Substitutions in a nanobody against an armadillo repeat protein

The starting design is a 125-residue nanobody (VHH) modelled against a mostly helical site on a eukaryotic armadillo/beta-catenin repeat family protein. All structures and binding outcomes here are computed, not measured.

Target sequence: MGDNLMQQSVSLLQVKDPLFKRMGASRLARFAIDDERRMKIVEIGGAQHLLNMLESARDDRTRKEALKALFAISKSGQDSNLSAN

Starting nanobody: DVQLVESGGGLVNPGGSLRLSCAASGRTSSIYLMGWFRQAPGKEREFVVAISSRGSTADAVSLEGRFTISRDNAKNTVYLQINSLRPEDTAVYYCASSVSDDSAGGFLFGEADYWGQGTLVTVSS

Folding the sequences together gives this model.
């Protein structure tokens, strides 16, 4: 159902241009709304590609987007409304 | 602001190739990202390919590399080259643009600032 968009987002992390990497990271952060989605992102390699993006970044904007996405997918809240606010 | 006009659609045979054009006019110096989407009958509009102002490209993984974008900066025009056409490529093809890094973040997901009216590609079956 959302698997194409999730895979597309992870593929953008592998493109050389940091604009596309930031686009992919931003969307993955938005997908990471519950533990099921977070697990799927990790399963298709999203966490590793975000780490690679962070390590290779040459500008602060790209580092910030990678970190935001990593924090979003690493949240331990099995129930996002328990961690809201 | 920015106006986008697609051209080059038409009827083609399976296995053939086609090149679509998208001419941009207006405040074209503000364009940050341009790309192509398509909408087949009865389906949702989907991302095809994009090119950044720096010339880097990204394409939809589901399309297996058969779609290539290029740009002619002198003409403010981007092109979509479609190879190995299949009947399932039949769709209205739309050009789209974003004018900032912020608006580009949702581009793959149809959150573009400007859209063309579309050009129809029909692949005979």
């Amino acid at each position: 159902m959302g698997d194409n968009l999730m895979q597309q987002s992870v593929s953008l992390l592998q493109v050389k241009d940091p604009l596309f990497k930031r686009m992919g990271a931003s969307r993955l952060a938005r997908f990471a709304i519950d533990d099921e989605r977070r697990m799927k992102i990790v399963e298709i390699g999203g966490a590793q590609h975000l780490l690679n993006m962070l390590e290779s970044a040459r500008d602060d904007r790209t580092r910030k987007e990678a970190l935001k996405a990593l924090f979003a997918i690493s949240k331990s809240g099995q129930d996002s409304n328990l961690s809201a606010n | 602001d920015v106006q986008l006009v697609e051209s080059g659609g038409g009827l083609v045979n399976p296995g053939g190739s086609l090149r679509l054009s998208c001419a941009a006019s207006g405040r074209t110096s503000s364009i940050y990202l341009m790309g192509w989407f398509r909408q087949a009958p009865g389906k949702e509009r989907e991302f095809v390919v994009a090119i950044s102002s720096r010339g880097s490209t990204a394409d939809a993984v589901s399309l297996e590399g058969r779609f290539t974008i290029s740009r002619d900066n002198a003409k403010n025009t981007v092109y979509l080259q479609i190879n190995s056409l299949r009947p399932e490529d039949t769709a209205v093809y739309y050009c789209a643009s974003s004018v900032s890094d912020d608006s580009a973040g949702g581009f793959l997901f149809g959150e573009a600032d400007y859209w063309g009216q579309g050009t129809l590609v029909t692949v005979s079956s």

Numbering runs sequentially along each chain, without an antibody numbering scheme. The binder's CDR1 residues Tyr32 and Leu33 rest on the target's Leu19 and Phe20, respectively. CDR2 also covers Phe20 and hydrogen bonds to the target's Asp17, while the binder's Phe47, Asp59 and Val61 meet the target's Gln8. CDR3 lies across the target's Leu12, Leu19 and Met23 and forms salt bridges with its Arg22, Arg27 and Arg61.

Each variant is built on and compared with the template, the best design so far. Substitutions are always in the binder.

After Ser52Met, does binding to the target go down?

Prediction: Yes, it goes down sharply. Ser52 in CDR2 hydrogen bonds to the target's Asp17 and sits against its Phe20, whereas the variant has no reliable pose. Methionine lacks the hydroxyl and needs more room, so this spot probably suits a small hydrogen bond donor.

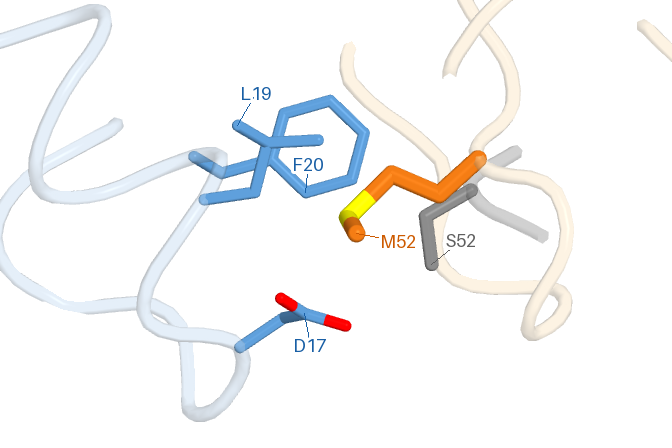
Ser52Met near the target's Asp17, Leu19 and Phe20, with the old side chain gray, the new one orange and target residues blue. Only one of the repeated predictions is pictured each time, with dashes for its possible hydrogen bonds; some don't hold up in repeat predictions, and the text doesn't count them.

Does Leu108Ser make this binder stickier to the target?

Prediction: No, much less sticky. Leu108 in CDR3 nestles against the target's Gln8, Leu12 and Met23, and with serine the complex cannot be modelled with confidence. A short polar side chain presumably leaves this largely hydrophobic patch uncovered.

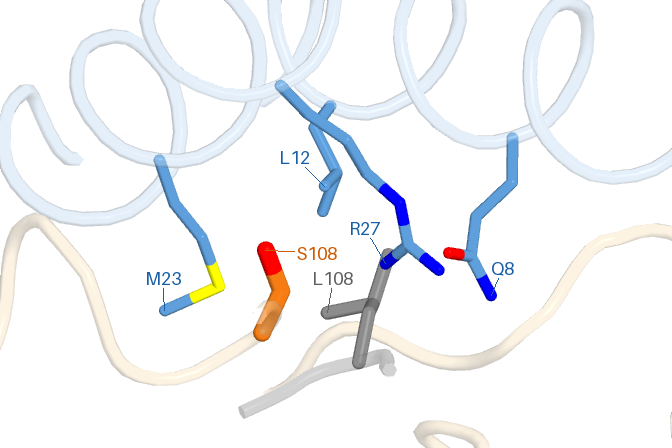
Leu108Ser beside the target's Gln8, Leu12, Met23 and Arg27.

Is binding enhanced by the Ala50Tyr + Thr57Arg + Leu108Ile variant?

Prediction: No, it is greatly diminished, and no dependable pose emerges. In the template, CDR2's Ala50 lies against the target's Phe20, Thr57 grazes its Val15 and Phe20, and Leu108 covers the Leu12 patch. Tyrosine may crowd Phe20 and isoleucine's branching may fit poorly, but the effects cannot be separated.

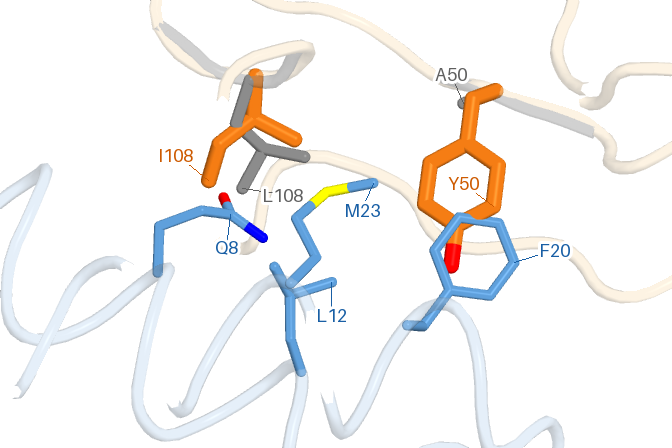
Leu108Ile and Ala50Tyr laid onto the template's pose, with the target's Gln8, Leu12, Phe20 and Met23.

Is Tyr32Glu + Asp101Ile + Gly105Ser worth synthesizing if my goal is tighter binding?

Prediction: No, it probably binds worse. Glu32 only brushes the target's Leu19, where tyrosine packs. In CDR3, Ile101 touches the target's Leu19 and Arg61 but gives up aspartate's salt bridges to Arg22 and Arg61. Ser105 adds a faint touch on the target's Ser26 to that on Met23, and the binder's Ser56 leaves Phe20. Lost charge pairing is a plausible cost, though not isolated here.

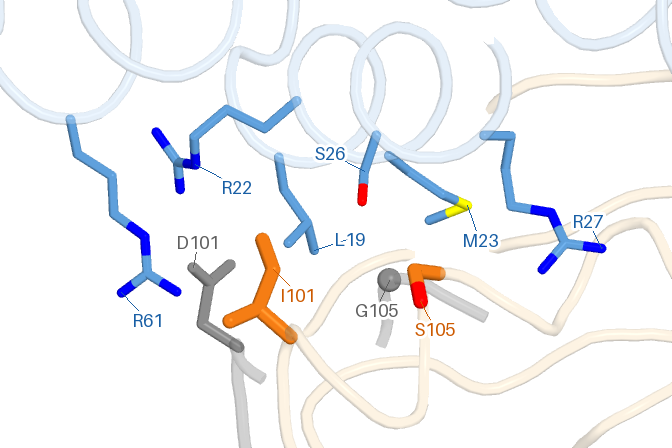
Asp101Ile and Gly105Ser among the target's Leu19, Arg22, Met23, Ser26, Arg27 and Arg61.

So if I introduce Leu33Gly + Ala50Pro + Phe109Leu, does binding go down?

Prediction: Yes, it drops steeply, leaving no trustworthy pose. The template's Leu33 and Ala50 both contact the target's Phe20, and Phe109 in CDR3 leans on its Arg27. Glycine removes a hydrophobic side chain, proline constrains the backbone and leucine lacks a flat ring; any of these could contribute.

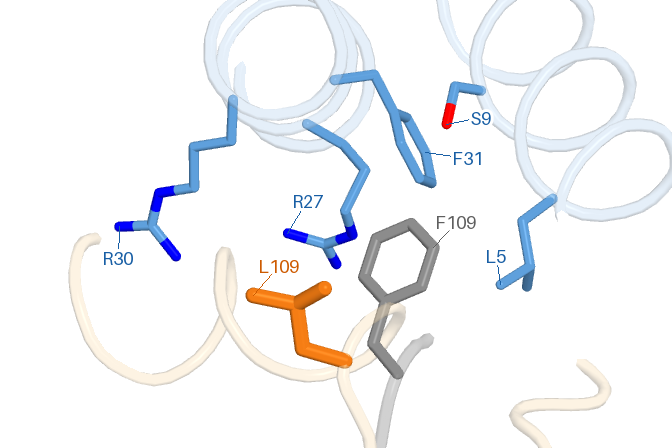
Phe109Leu with the target's Leu5, Ser9, Arg27, Arg30 and Phe31.

With Asp101Gln, does binding go down?

Prediction: Yes, it goes down. Glutamine still reaches the target's Arg22 and Arg61, but through neutral hydrogen bonds in place of salt bridges. New packing between the binder's Leu108 and the target's Arg27 does not compensate. The arginines seem to prefer a negative partner.

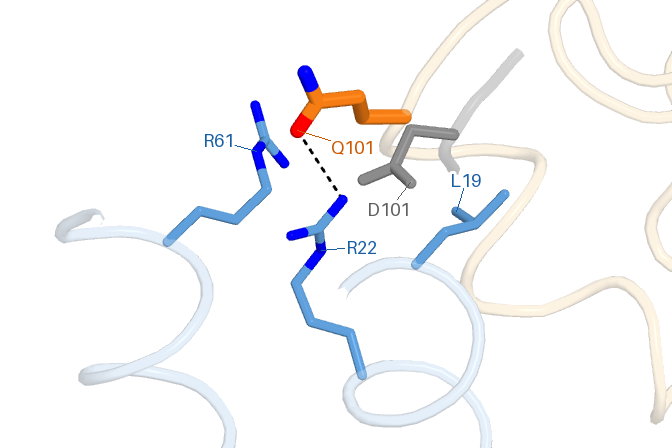
Asp101Gln facing the target's Leu19, Arg22 and Arg61.

Does Thr57Gly make the binder stickier?

Prediction: No, less sticky. Threonine's light touch on the target's Val15 and Phe20 disappears and the pose shifts. The binder's Ser56 loses Asp17 and Phe20, and although its Val61 gains the target's Leu12, its Asp59 now presses against the like-charged Asp17. Threonine may help hold CDR2 in shape, which flexible glycine would do poorly.

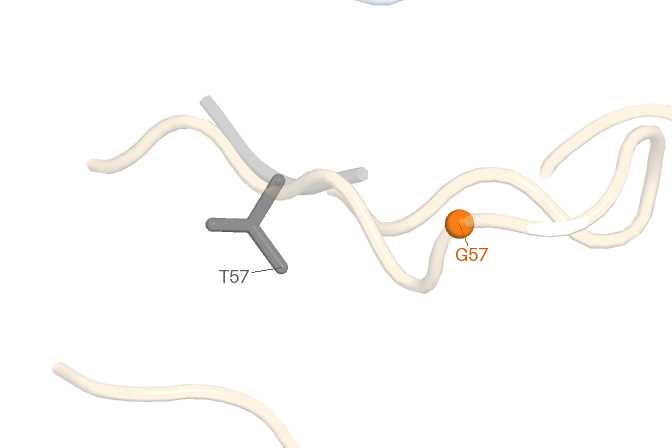
Thr57Gly with the old binder laid onto the new pose, and no target residue close enough to draw.

Is binding enhanced by the Gly105Leu variant?

Prediction: Yes, enhanced. Glycine hardly reaches the target's Met23, while leucine packs against its Arg22 and Ser26, and the binder's Leu108 gains contact with Arg27. Leucine likely fills unused space along the helix, where arginine's hydrocarbon stem offers a nonpolar surface. This variant becomes the template.

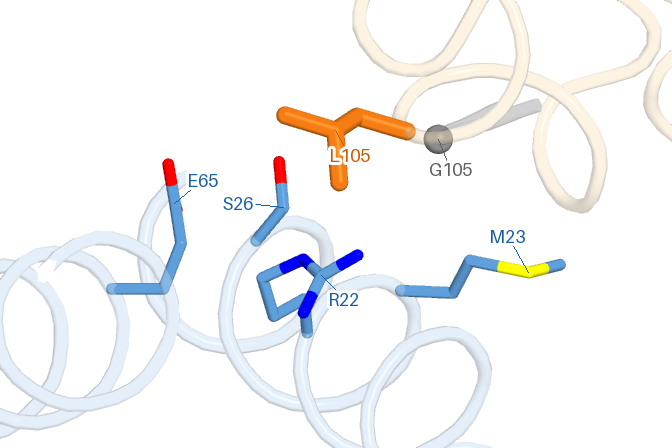
Gly105Leu beside the target's Arg22, Met23, Ser26 and Glu65.

On this template, is Asp101Gln worth synthesizing for tighter binding?

Prediction: No, it probably binds worse here too. Salt bridges to the target's Arg22 and Arg61 again become hydrogen bonds, and this time the packing on Arg61 also goes. The same result on both templates supports a role for the charge, so Asp101 stays.

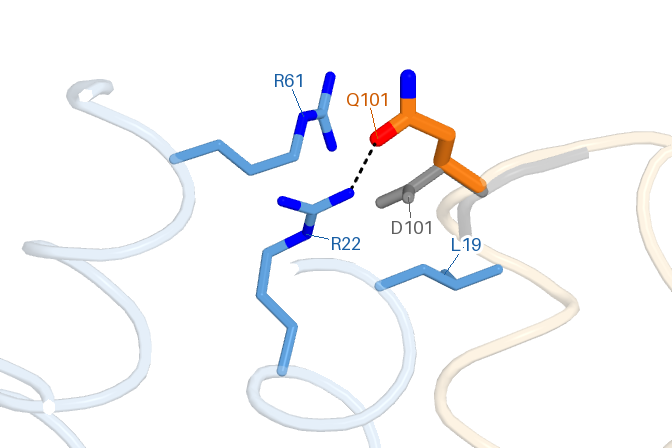
Asp101Gln with the target's Leu19, Arg22 and Arg61.

So if I introduce Ser56Ile + Asp101Glu + Phe109Glu, does binding go down?

Prediction: No, it goes up. Ile56 still lies against the target's Asp17 but loses serine's hydrogen bond and the Phe20 contact. Glu101 keeps the salt bridges to the target's Arg22 and Arg61. Phe109 in this template packs on the target's Arg27, Arg30 and Phe31; Glu109 stays against Arg27 and forms salt bridges with both arginines.

Elsewhere, the binder's Leu105 gains a backbone hydrogen bond to Arg30, and Leu108 gains Gln8 while leaving Met23 and Arg27. Its Phe107 also loosens from Met23. Added charge pairing is an appealing explanation, but no substitution can be credited alone. All three pass into the template.

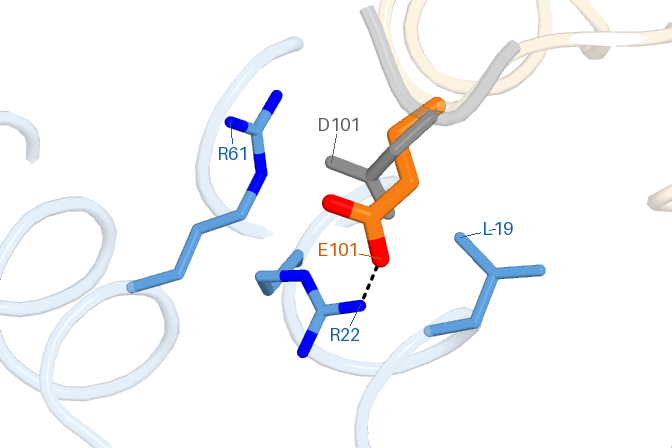
Asp101Glu facing the target's Leu19, Arg22 and Arg61.

After Ser52Met + Leu105Val + Phe107Trp, does binding go down?

Prediction: Yes, by a large margin. Met52 contacts the target's Asp17, Leu19 and Phe20 but loses the hydrogen bond. Val105 keeps only Arg22, giving up the target's Met23, Ser26 and Arg30. In CDR3, Trp107 sits more firmly on Met23 than phenylalanine does, while the binder's Leu33 leaves it. Extra packing by the binder's Leu108 and Glu109 is not enough. The result agrees with Ser52Met alone, though the shorter valine may add to the loss.

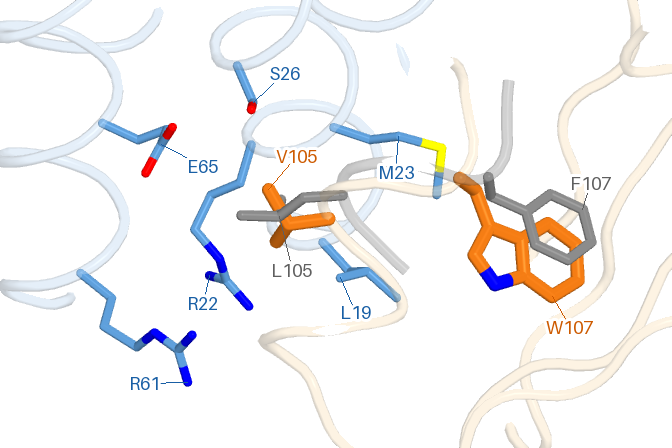
Leu105Val and Phe107Trp among the target's Leu19, Arg22, Met23, Ser26, Arg61 and Glu65.

Does Ser98Asn make the binder stickier?

Prediction: No, about equally sticky. Neither side chain at this CDR3 position makes lasting contact with the target, which likely explains the indifference. The binder's Phe107 regains the target's Met23 without clear benefit, and the template keeps Ser98.

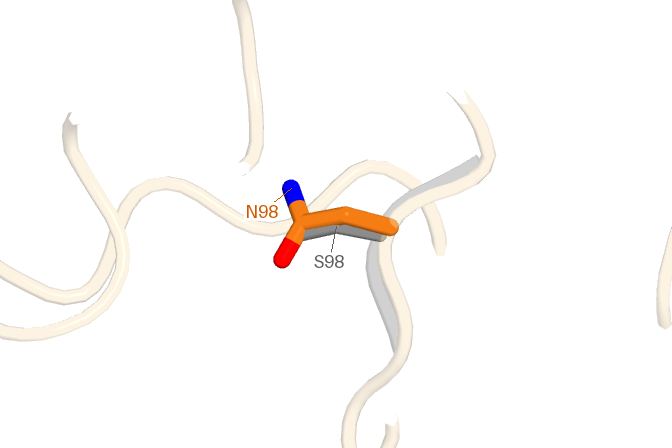
Ser98Asn, with no target residue near enough to draw.

Is binding enhanced by the Tyr32Met + Ala50Phe + Leu108Val variant?

Prediction: No, strongly diminished, with no credible pose. In the template, Tyr32 contacts the target's Leu19, Ala50 its Phe20, and Leu108 its Leu5, Gln8 and Leu12. A ring at position 50 may be too bulky and valine too short, but neither is tested alone.

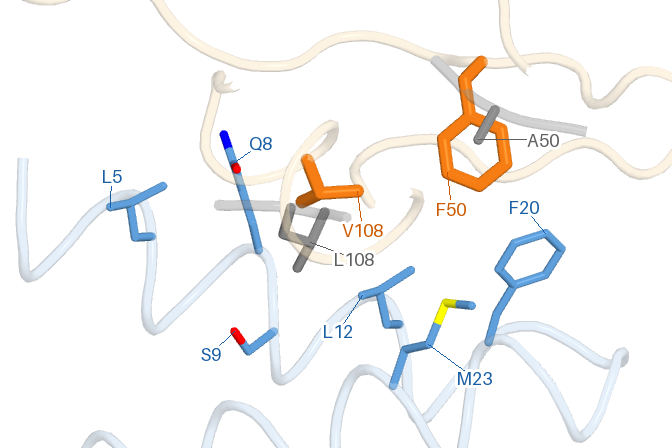
Leu108Val and Ala50Phe with the target's Leu5, Gln8, Ser9, Leu12, Phe20 and Met23.

Is Arg54Gln + Ala58Phe + Glu101Arg worth synthesizing for tighter binding?

Prediction: No, it probably binds far worse, and its placement is uncertain. In the template's CDR2, Arg54 skims the target's Asp17 and Pro18, and Ala58 lies against its Phe20. Phenylalanine could crowd that ring, while Arg101 would put a positive charge where glutamate pairs with the target's Arg22 and Arg61. The individual costs are unknown.

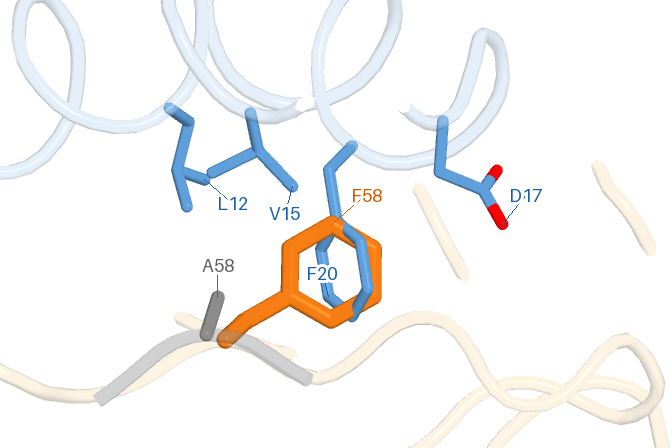
Ala58Phe laid onto the template's pose, with the target's Leu12, Val15, Asp17 and Phe20.

So if I introduce Tyr32Arg, does binding go down?

Prediction: No, it goes up. The CDR1 tyrosine's packing on the target's Leu19 is lost, and arginine sits near the target's Arg61, a pairing that would ordinarily repel. The binder's Phe107 regains Met23, but it does so with Ser98Asn too, without benefit. The contacts do not explain this gain. Arg32 joins the template.

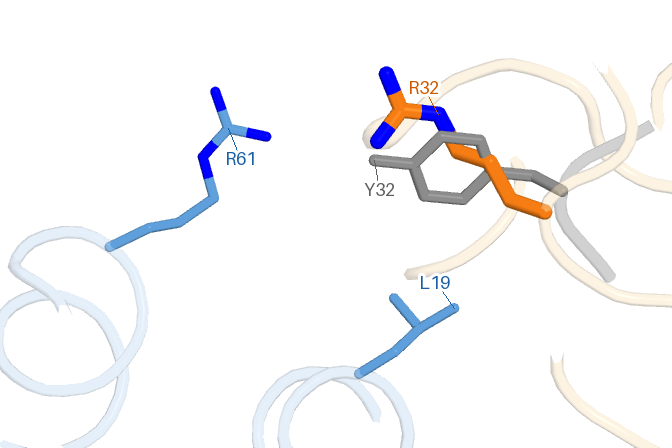
Tyr32Arg near the target's Leu19 and Arg61.

With Arg54Ser + Glu101Tyr + Glu109Phe, does binding go down?

Prediction: Yes, it falls a long way, and no convincing pose is found. The template's Arg54 rests on the target's Pro18, and its glutamates pair with the target's Arg22, Arg61, Arg27 and Arg30. Replacing both acids with neutral rings removes the means to form those salt bridges, a likely cause, although Arg54Ser may contribute.

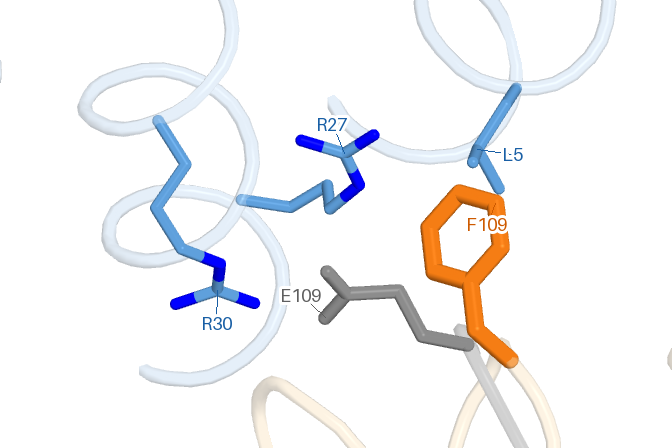
Glu109Phe laid onto the template's pose, with the target's Leu5, Arg27 and Arg30.

Does Leu105Phe make the binder stickier?

Prediction: No, less sticky. Phenylalanine keeps leucine's contacts with the target's Arg22, Met23, Ser26 and Arg30 and also reaches its Glu65. Nearby, the binder's Glu101 gains packing and Ala104 moves from Leu19 to Met23, while its Leu33 leaves Leu19 and Phe107 leaves Met23. The larger ring may unsettle its neighbors, so Leu105 stays.

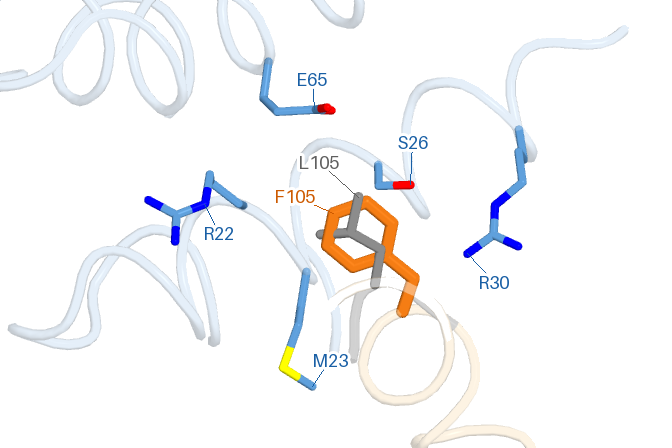
Leu105Phe among the target's Arg22, Met23, Ser26, Arg30 and Glu65.

The best design overall carries Tyr32Arg + Ser56Ile + Asp101Glu + Gly105Leu + Phe109Glu. It is predicted to bind far better than the start, with a confidently modelled interface.

Final nanobody: DVQLVESGGGLVNPGGSLRLSCAASGRTSSIRLMGWFRQAPGKEREFVVAISSRGITADAVSLEGRFTISRDNAKNTVYLQINSLRPEDTAVYYCASSVSEDSALGFLEGEADYWGQGTLVTVSS

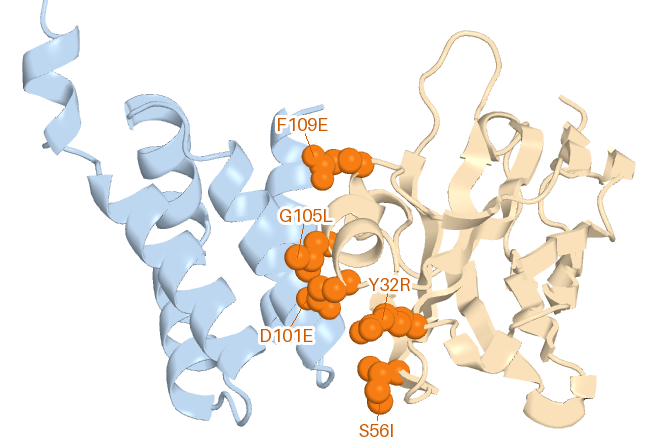
The whole final complex, with the target pale blue, the binder pale orange and side chains that differ from the start as orange spheres.

What does this target want from a binder?

The predictions favor acids facing its arginines: aspartate or glutamate at binder position 101 for Arg22 and Arg61, and, on less direct evidence, glutamate at 109 for Arg27 and Arg30. They favor leucine at 105 along the target's Arg22, Met23 and Ser26, and at 108 against its Leu5, Gln8 and Leu12. Around the target's Asp17 and Phe20, they favor the small donor Ser52, with Thr57 kept nearby. The binder's Leu33, Ala50 and Ala58 cover Phe20 and seem best left alone, though they are only changed in combinations. Arg32 is favored for unclear reasons.

The predictions argue against removing the charge at binder position 101, and against methionine at 52, glycine at 57, serine at 108 and phenylalanine at 105. More tentatively, they disfavor bulky rings at 50 and 58, next to the target's Phe20.